User: The target is an HTH araC/xylS-type domain-containing protein from Pseudomonadota.

Target sequence: MIRFINCFRRRADVSPEEFRRHWSDPQFAALVERIVKATGAKRSTRNLSLQLPDINERLMQERGQEEPFDAVLEYWWDNARDLMAALGSPEGEKLLAEMRRLQESFVDFPRSRAFFTEAN

Starting nanobody, numbered sequentially: QVQLVESGGGLAQAGGSLRLSCAASGRIDSSIIFAWFRQPPGKEREFVAAGNFAAGSTYYADSVKGRFTISRDNAKNTVYLQMNSLKPEDTAVYYCAAIYLFGRDGDFYKNYWGQGTQVTVSS

Co-folded model of the target and the binder:
Amino acid sequence: MIRFINCFRRRADVSPEEFRRHWSDPQFAALVERIVKATGAKRSTRNLSLQLPDINERLMQERGQEEPFDAVLEYWWDNARDLMAALGSPEGEKLLAEMRRLQESFVDFPRSRAFFTEAN
Amino acid sequence: QVQLVESGGGLAQAGGSLRLSCAASGRIDSSIIFAWFRQPPGKEREFVAAGNFAAGSTYYADSVKGRFTISRDNAKNTVYLQMNSLKPEDTAVYYCAAIYLFGRDGDFYKNYWGQGTQVTVSS
């Protein structure tokens, strides 16, 4: 199982409440489903970080960590071959460019992270 | 930016061989994934082969596994697709792709495509 994991931080001029409105917008959810269909992803997950300011501050102080991410989006594929095929989908590439434009208003891309994982 | 130029397409008979080349220029780093896709007549573009040459990994569609081989000549920034045991079903426009996996822009990939080269396999 291969996952693409995208961890987002909100823009400095976007409140947590405003970020959650964008995250919950039906347009965003519909675009995710179109990407899943176009790339052949097995599933996707979208999770908001819990608002835990006292706990988060303590973790930052005790562990020297930066602020937590505001949300996580995942796409799942069965194996690396299916992922390679997905990367060449012209419709998938178009939809992901559309997703980037949608996210520009509320995501801080330089402070966000994305990576692939493989299950043991 | 990355520019890709395919060559080596043409006419072949069933059972024959062709070797496609993809010359890459521009900013190329070692983490780029090179791939071949094809578009058969009247069909959507489909995956053929990919190489993550920095990791030493190659991937093939089931329909070409064992017949096609993707390889790279780092000295020439050229990627190859060796196509053996050709079948009429391999008839398509073949596209080379350079795939960058990015996290910094919020997208998980960015692709550069060549113009394509025609491969026709007659029975």
């Amino acid at each position: 199982m291969i996952r693409f994991i995208n961890c987002f931080r909100r823009r400095a001029d976007v409140s947590p409440e405003e970020f959650r409105r964008h995250w919950s917008d039906p347009q965003f959810a519909a675009l995710v489903e179109r990407i899943v269909k176009a790339t052949g992803a097995k599933r996707s997950t979208r999770n908001l970080s819990l608002q835990l300011p006292d706990i988060n501050e303590r973790l930052m102080q005790e562990r020297g960590q930066e602020e937590p991410f505001d949300a996580v989006l995942e796409y799942w594929w069965d194996n690396a071959r299916d992922l390679m095929a997905a990367l060449g989908s012209p419709e998938g590439e178009k939809l992901l460019a559309e997703m980037r434009r949608l996210q520009e208003s509320f995501v801080d891309f330089p402070r966000s992270r994305a990576f692939f994982t493989e299950a043991n | 930016q990355v520019q890709l130029v395919e060559s080596g397409g043409g006419l072949a008979q069933a059972g024959g061989s062709l070797r496609l080349s993809c010359a890459a220029s521009g900013r190329i780093d070692s983490s780029i994934i090179f791939a071949w896709f094809r578009q058969p007549p009247g069909k959507e573009r489909e995956f053929v082969a990919a190489g993550n040459f920095a990791a030493g990994s190659t991937y093939y569609a089931d329909s070409v596994k064992g017949r096609f081989t993707i390889s790279r000549d780092n000295a020439k920034n050229t990627v190859y697709l060796q196509m053996n045991s050709l079948k009429p079903e391999d008839t398509a426009v073949y596209y080379c792709a350079a795939i960058y996996l990015f996290g910094r822009d919020g997208d998980f990939y960015k692709n550069y495509w060549g113009q394509g080269t025609q491969v026709t396999v007659s029975s």

Expert: All structures and binding outcomes here are computed predictions, not assay measurements.

User: In the first trial, is weaker binding predicted for the binder's CDR3 mutation Arg104→Thr?

Expert: No, comparable binding is predicted. Arginine only grazes the target's Phe109 and threonine makes no lasting contact, so little seems at stake. The starting design remains the current lead.

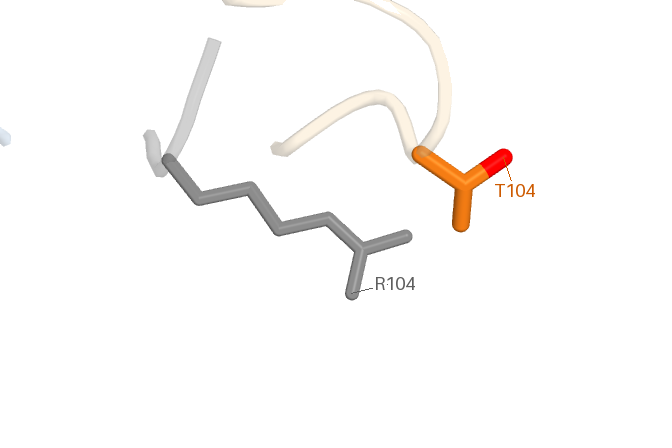
Arg104→Thr, with the old side chain gray and the new orange; target residues, blue in these close-ups, are too distant to appear. Each close-up shows one of several predicted models, with close polar atoms joined by dashes; the discussion ignores those that don't recur across predictions.

User: Could Tyr59→Ile, in CDR2, cost the binder some grip?

Expert: No, the predicted grip tightens. Tyrosine lies against the target's helical Ala80 and Met84, isoleucine against Ala80 and Arg81. The binder's Phe53 also gains contact with target Ala80, Leu83 and Met84, so the smaller side chain may let that ring settle in. This becomes the current lead.

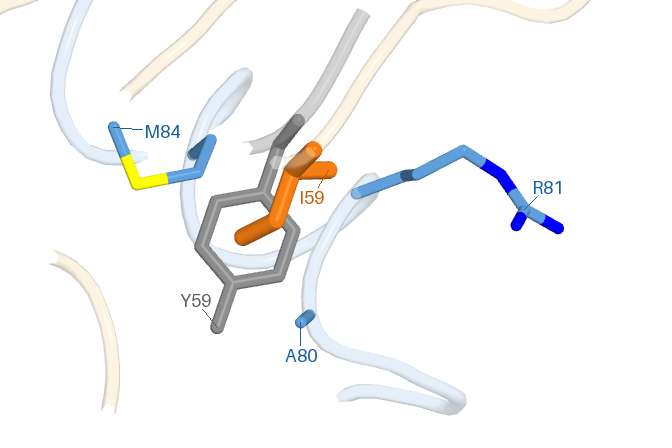
Tyr59→Ile beside target Ala80, Arg81 and Met84.

User: If we make Tyr100→Glu, Asp107→Arg and Tyr109→Phe in CDR3, do we lose predicted affinity?

Expert: No, we gain predicted affinity. Binder position 100 has no stable contact either way, and 107 loses a faint one with target Arg100. Phe109 gives up tyrosine's hydrogen bonds to the target backbone, but keeps Leu87, Glu93 and Leu96 and adds Gly92. No single mutation can be credited, and all three enter the current lead.

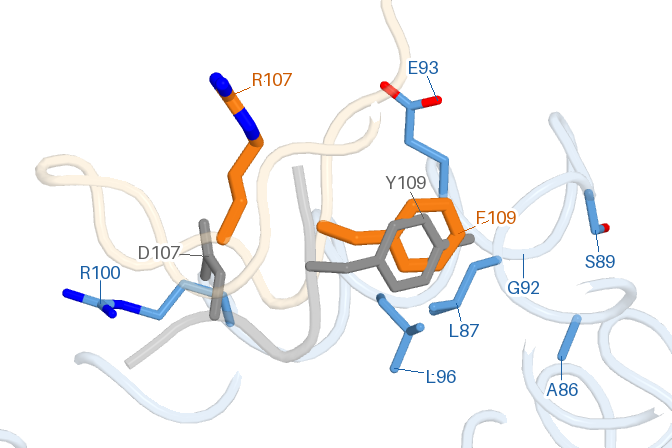
Tyr109→Phe and Asp107→Arg with target Leu87, Gly92, Glu93, Leu96 and Arg100.

User: Assess whether Phe102→Asp, Gly106→Ser and Phe108→Pro, all in CDR3, damage binding.

Expert: They do; predicted binding suffers badly. Phe102 rests on the target's strand residues Phe4 and Phe116, whereas aspartate only brushes Ala114 and Phe116. Ser106 meets the target's Phe109 but loses glycine's backbone hydrogen bond to Arg100. Pro108 keeps target Phe4 and Leu96 and adds Tyr75, but loses Leu87 and Phe116. Removing aromatic rings from a hydrophobic patch plausibly hurts, though the effects cannot be separated.

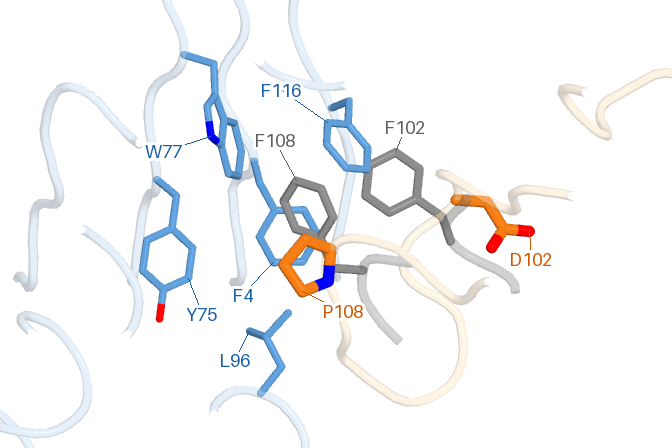
Phe108→Pro and Phe102→Asp with target Phe4, Tyr75, Trp77, Leu96 and Phe116.

User: Say we engineer Asp29→Ser into CDR1. Gain, loss, or no real change?

Expert: No real change is predicted. Neither residue steadily touches the target, which probably makes the charge here unimportant. The current lead keeps aspartate.

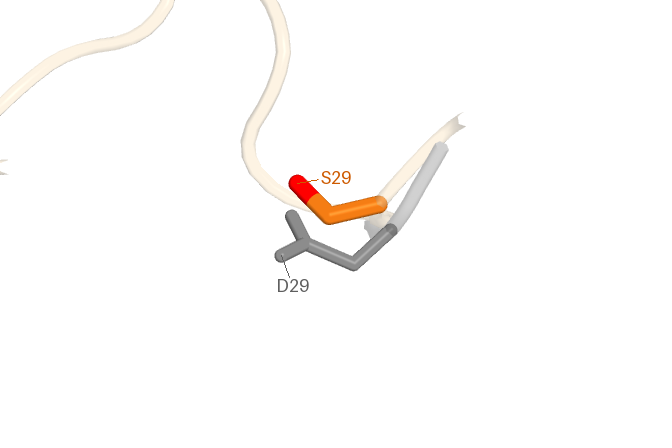
Asp29→Ser, with no target residue near enough to draw.

User: Would Phe102→Val likely compromise the binder's hold?

Expert: Yes, the modelled hold weakens. Phenylalanine reaches target Phe4 and Phe116, while valine finds no consistent partner. Being hydrophobic is apparently not enough without the reach of the ring.

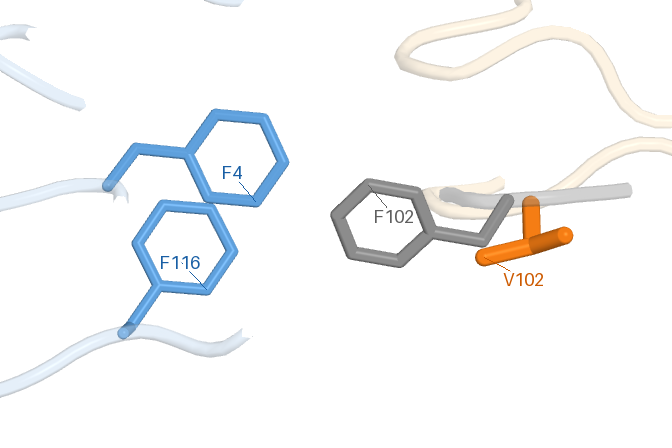
Phe102→Val with target Phe4 and Phe116.

User: Is the Phe109→Gln variant expected to bind less well than the current lead?

Expert: Yes, much weaker binding is predicted. The ring covers target Leu87, Gly92, Glu93 and Leu96. Glutamine retains only Leu87, adding a hydrogen bond to its backbone. That bond seems poor compensation for broad nonpolar packing.

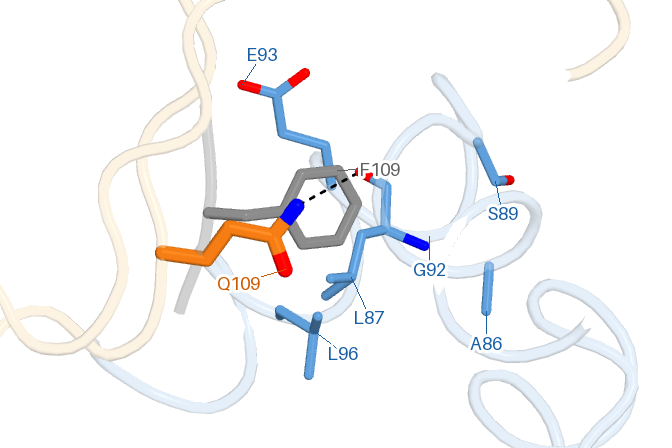
Phe109→Gln among target Leu87, Gly92, Glu93 and Leu96.

User: Could Asn111→Ile, in CDR3, cost the binder some grip?

Expert: Yes, the predicted grip loosens sharply. Asparagine hydrogen-bonds to the backbone of target Leu87. Isoleucine sits against Leu87 and Gly88 and preserves the binder's backbone bond to target Glu93, but its side chain cannot hydrogen-bond. This spot likely needs a polar partner.

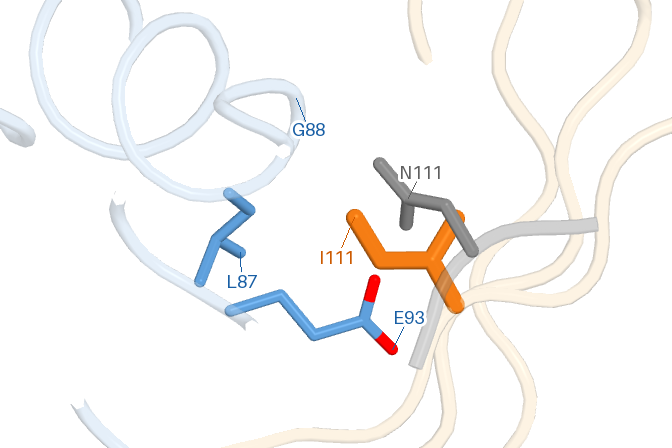
Asn111→Ile near target Leu87, Gly88 and Glu93.

User: If we make Phe102→Ser, do we lose predicted affinity?

Expert: Yes, predicted affinity falls steeply. Serine loses target Phe4 and Phe116, and new contacts from binder Phe53 to target Ile2 and Ala80 do not rescue it. Small and polar seems an even poorer match here than valine.

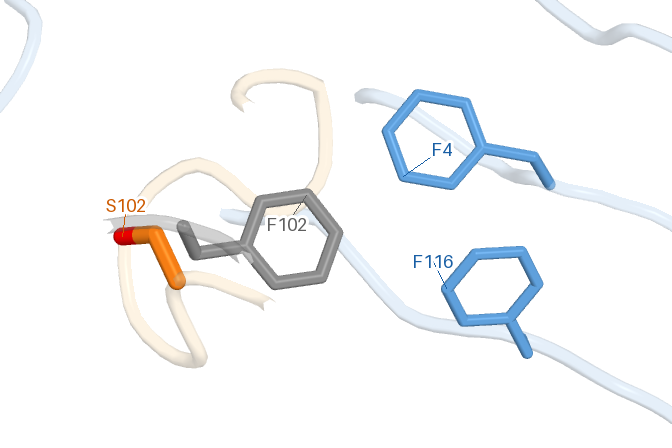
Phe102→Ser with target Phe4 and Phe116.

User: Assess whether Arg107→Leu, Phe108→Arg and Phe109→Lys damage binding.

Expert: They do; computed binding suffers greatly. Previously unengaged, binder position 107 now meets target Phe4, Trp77 and Leu96. Arg108 leaves phenylalanine's hydrophobic site for a salt bridge with target Glu93 and a hydrogen bond to the Leu87 backbone, while Lys109 loses all stable contact. The loop appears to rearrange, with the new interactions failing to replace the rings.

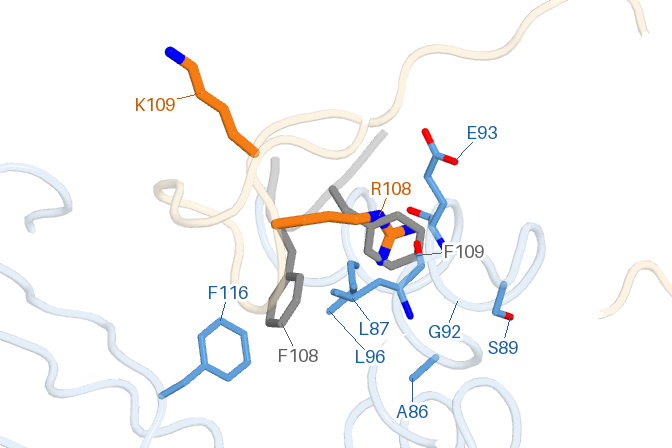
Phe108→Arg and Phe109→Lys with target Leu87, Glu93, Leu96 and Phe116.

User: Say we engineer Ile59→Tyr back into the binder. Gain, loss, or no real change?

Expert: A predicted loss. Both residues touch target Ala80, Arg81 and Met84 in this comparison, but with tyrosine the binder's Phe53 loses target Leu83 and Met84. That supports the idea that isoleucine helps by accommodating Phe53.

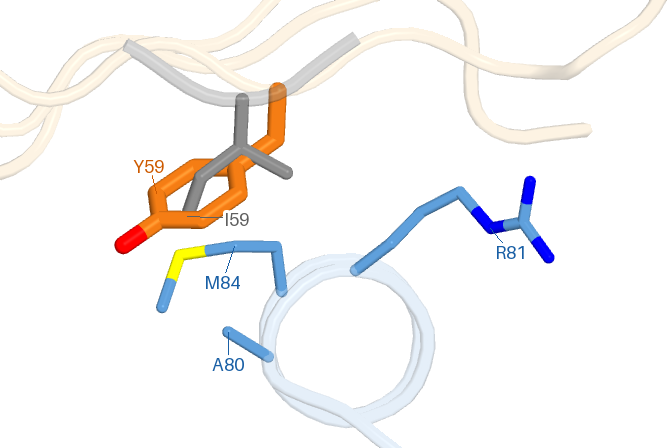
Ile59→Tyr beside target Ala80, Arg81 and Met84.

User: Would Gly103→Pro, in CDR3, likely compromise the hold?

Expert: Unlikely; the hold is predicted to tighten. Neither residue steadily touches the target, so contacts do not explain it. Proline restricts the backbone and may stabilize the loop beside binder Phe102. It joins the current lead.

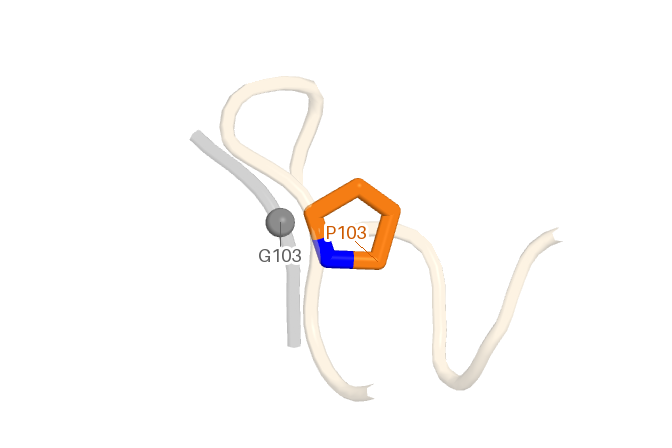
Gly103→Pro, with no target residue within drawing distance.

User: Is the Phe108→Leu variant predicted to bind less well?

Expert: Yes, far weaker binding is expected. Phenylalanine spans target Phe4, Leu87, Leu96 and Phe116, linking helical and strand residues. Leucine keeps only Phe4 and Leu96, suggesting that it underfills the site.

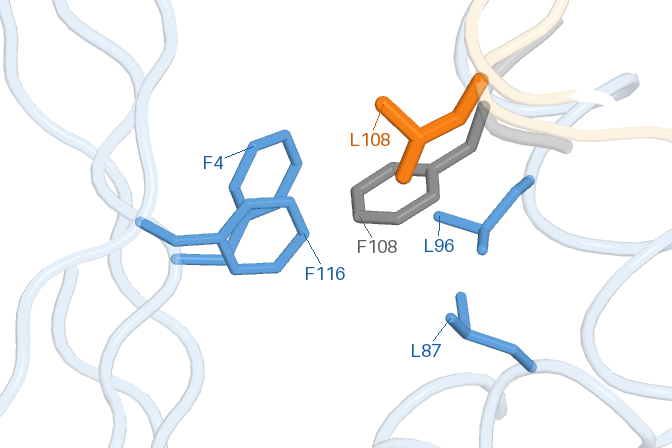
Phe108→Leu among target Phe4, Leu87, Leu96 and Phe116.

User: Could Leu101→Phe, Phe102→Trp and Lys110→Arg, all in CDR3, cost some grip?

Expert: Yes, the modelled grip loosens. Phe101 keeps target Leu87 and adds Phe116, while Trp102 keeps Phe4 but loses Phe116. Lysine's salt bridge with target Glu93 fades to a glancing contact with arginine. Crowding or the lost bridge could be responsible, but this trial cannot say which.

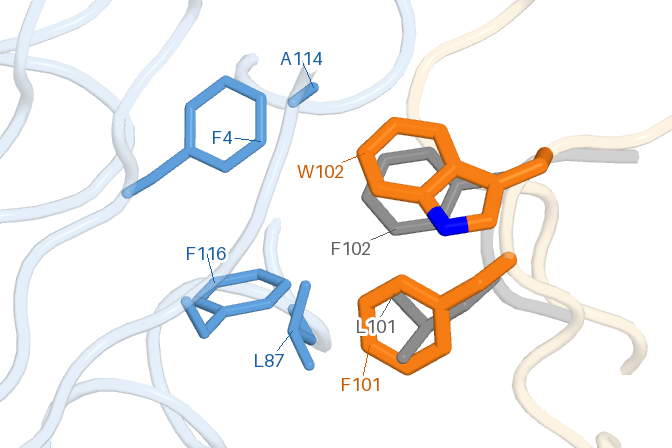
Phe102→Trp and Leu101→Phe with target Phe4, Leu87, Ala114 and Phe116.

User: If we make Leu101→Val, do we lose predicted affinity?

Expert: Yes, predicted affinity drops heavily. Leucine leans on target Leu87, whereas valine holds no stable contact. It is a carbon shorter and probably cannot reach.

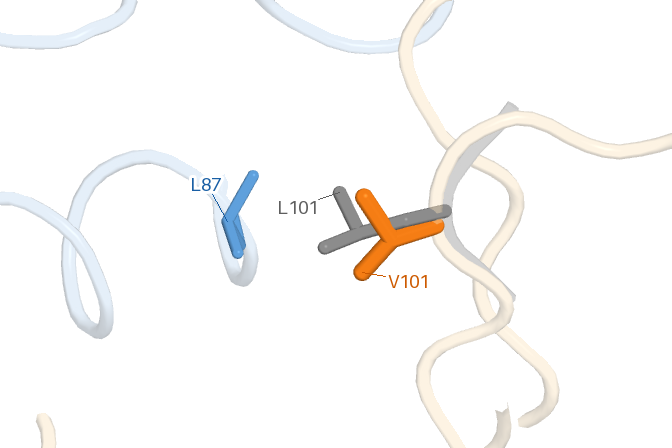
Leu101→Val with target Leu87.

User: Assess whether Phe102→Trp alone damages binding.

Expert: It does; predicted binding declines. Both rings touch target Phe4 and Phe116, so the contacts offer no explanation. Since smaller residues also fare worse, phenylalanine may simply be the right size.

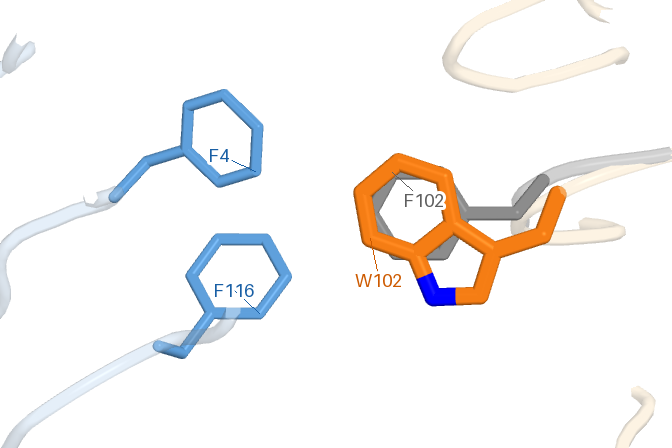
Phe102→Trp against target Phe4 and Phe116.

User: Say we engineer Arg107→Tyr into the binder. Gain, loss, or no real change?

Expert: A loss is predicted. In the current lead, arginine rests on target Ala97, and tyrosine does likewise. The contacts leave the difference unexplained, though arginine's flexibility or charge may matter.

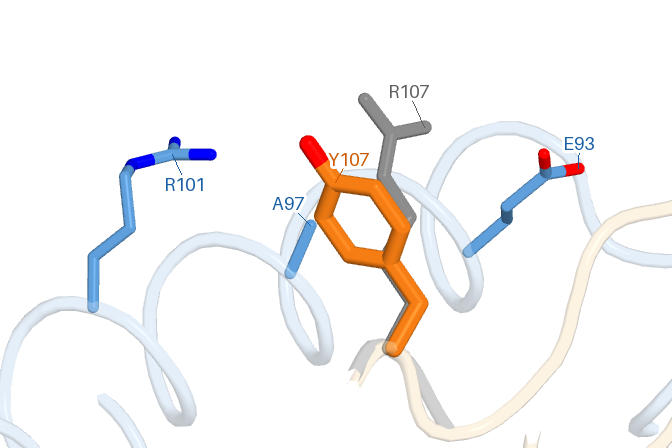
Arg107→Tyr near target Glu93, Ala97 and Arg101.

User: Which design is best overall, and what does this target want from a binder?

Expert: The best carries Tyr59→Ile, Tyr100→Glu, Gly103→Pro, Asp107→Arg and Tyr109→Phe. It is predicted to bind far better than the starting nanobody, with a confidently modelled interface.

Final sequence: QVQLVESGGGLAQAGGSLRLSCAASGRIDSSIIFAWFRQPPGKEREFVAAGNFAAGSTIYADSVKGRFTISRDNAKNTVYLQMNSLKPEDTAVYYCAAIELFPRDGRFFKNYWGQGTQVTVSS

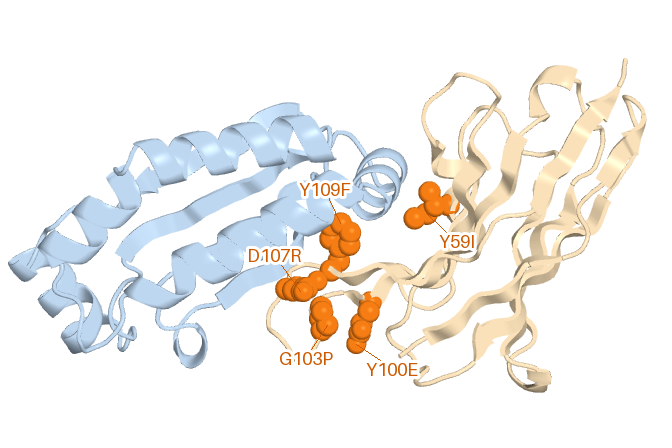
The final complex, with the target pale blue, the binder pale orange and side chains differing from the start as orange spheres.

The predictions favor close-fitting hydrophobic coverage from CDR3. Binder Phe102 and Phe108 cover target Phe4 and Phe116, Phe108 and Phe109 share Leu87 and Leu96, and Leu101 reaches Leu87. Around target Met84, they favor a compact isoleucine at binder position 59, which seems to let Phe53 join Phe47 against the helix. Proline at binder position 103 is preferred over glycine, and arginine at 107 over tyrosine.

They also favor keeping polar Asn111, which bonds to the target's Leu87 backbone. The best model retains salt bridges from binder Asp62 to target Arg81 and from binder Lys110 to target Glu93, though neither is tested alone.

The changes predicted to be worth avoiding are smaller or polar replacements for the CDR3 phenylalanines, a shorter residue at binder position 101, tryptophan at 102, and trading Asn111's hydrogen bond for hydrophobic bulk.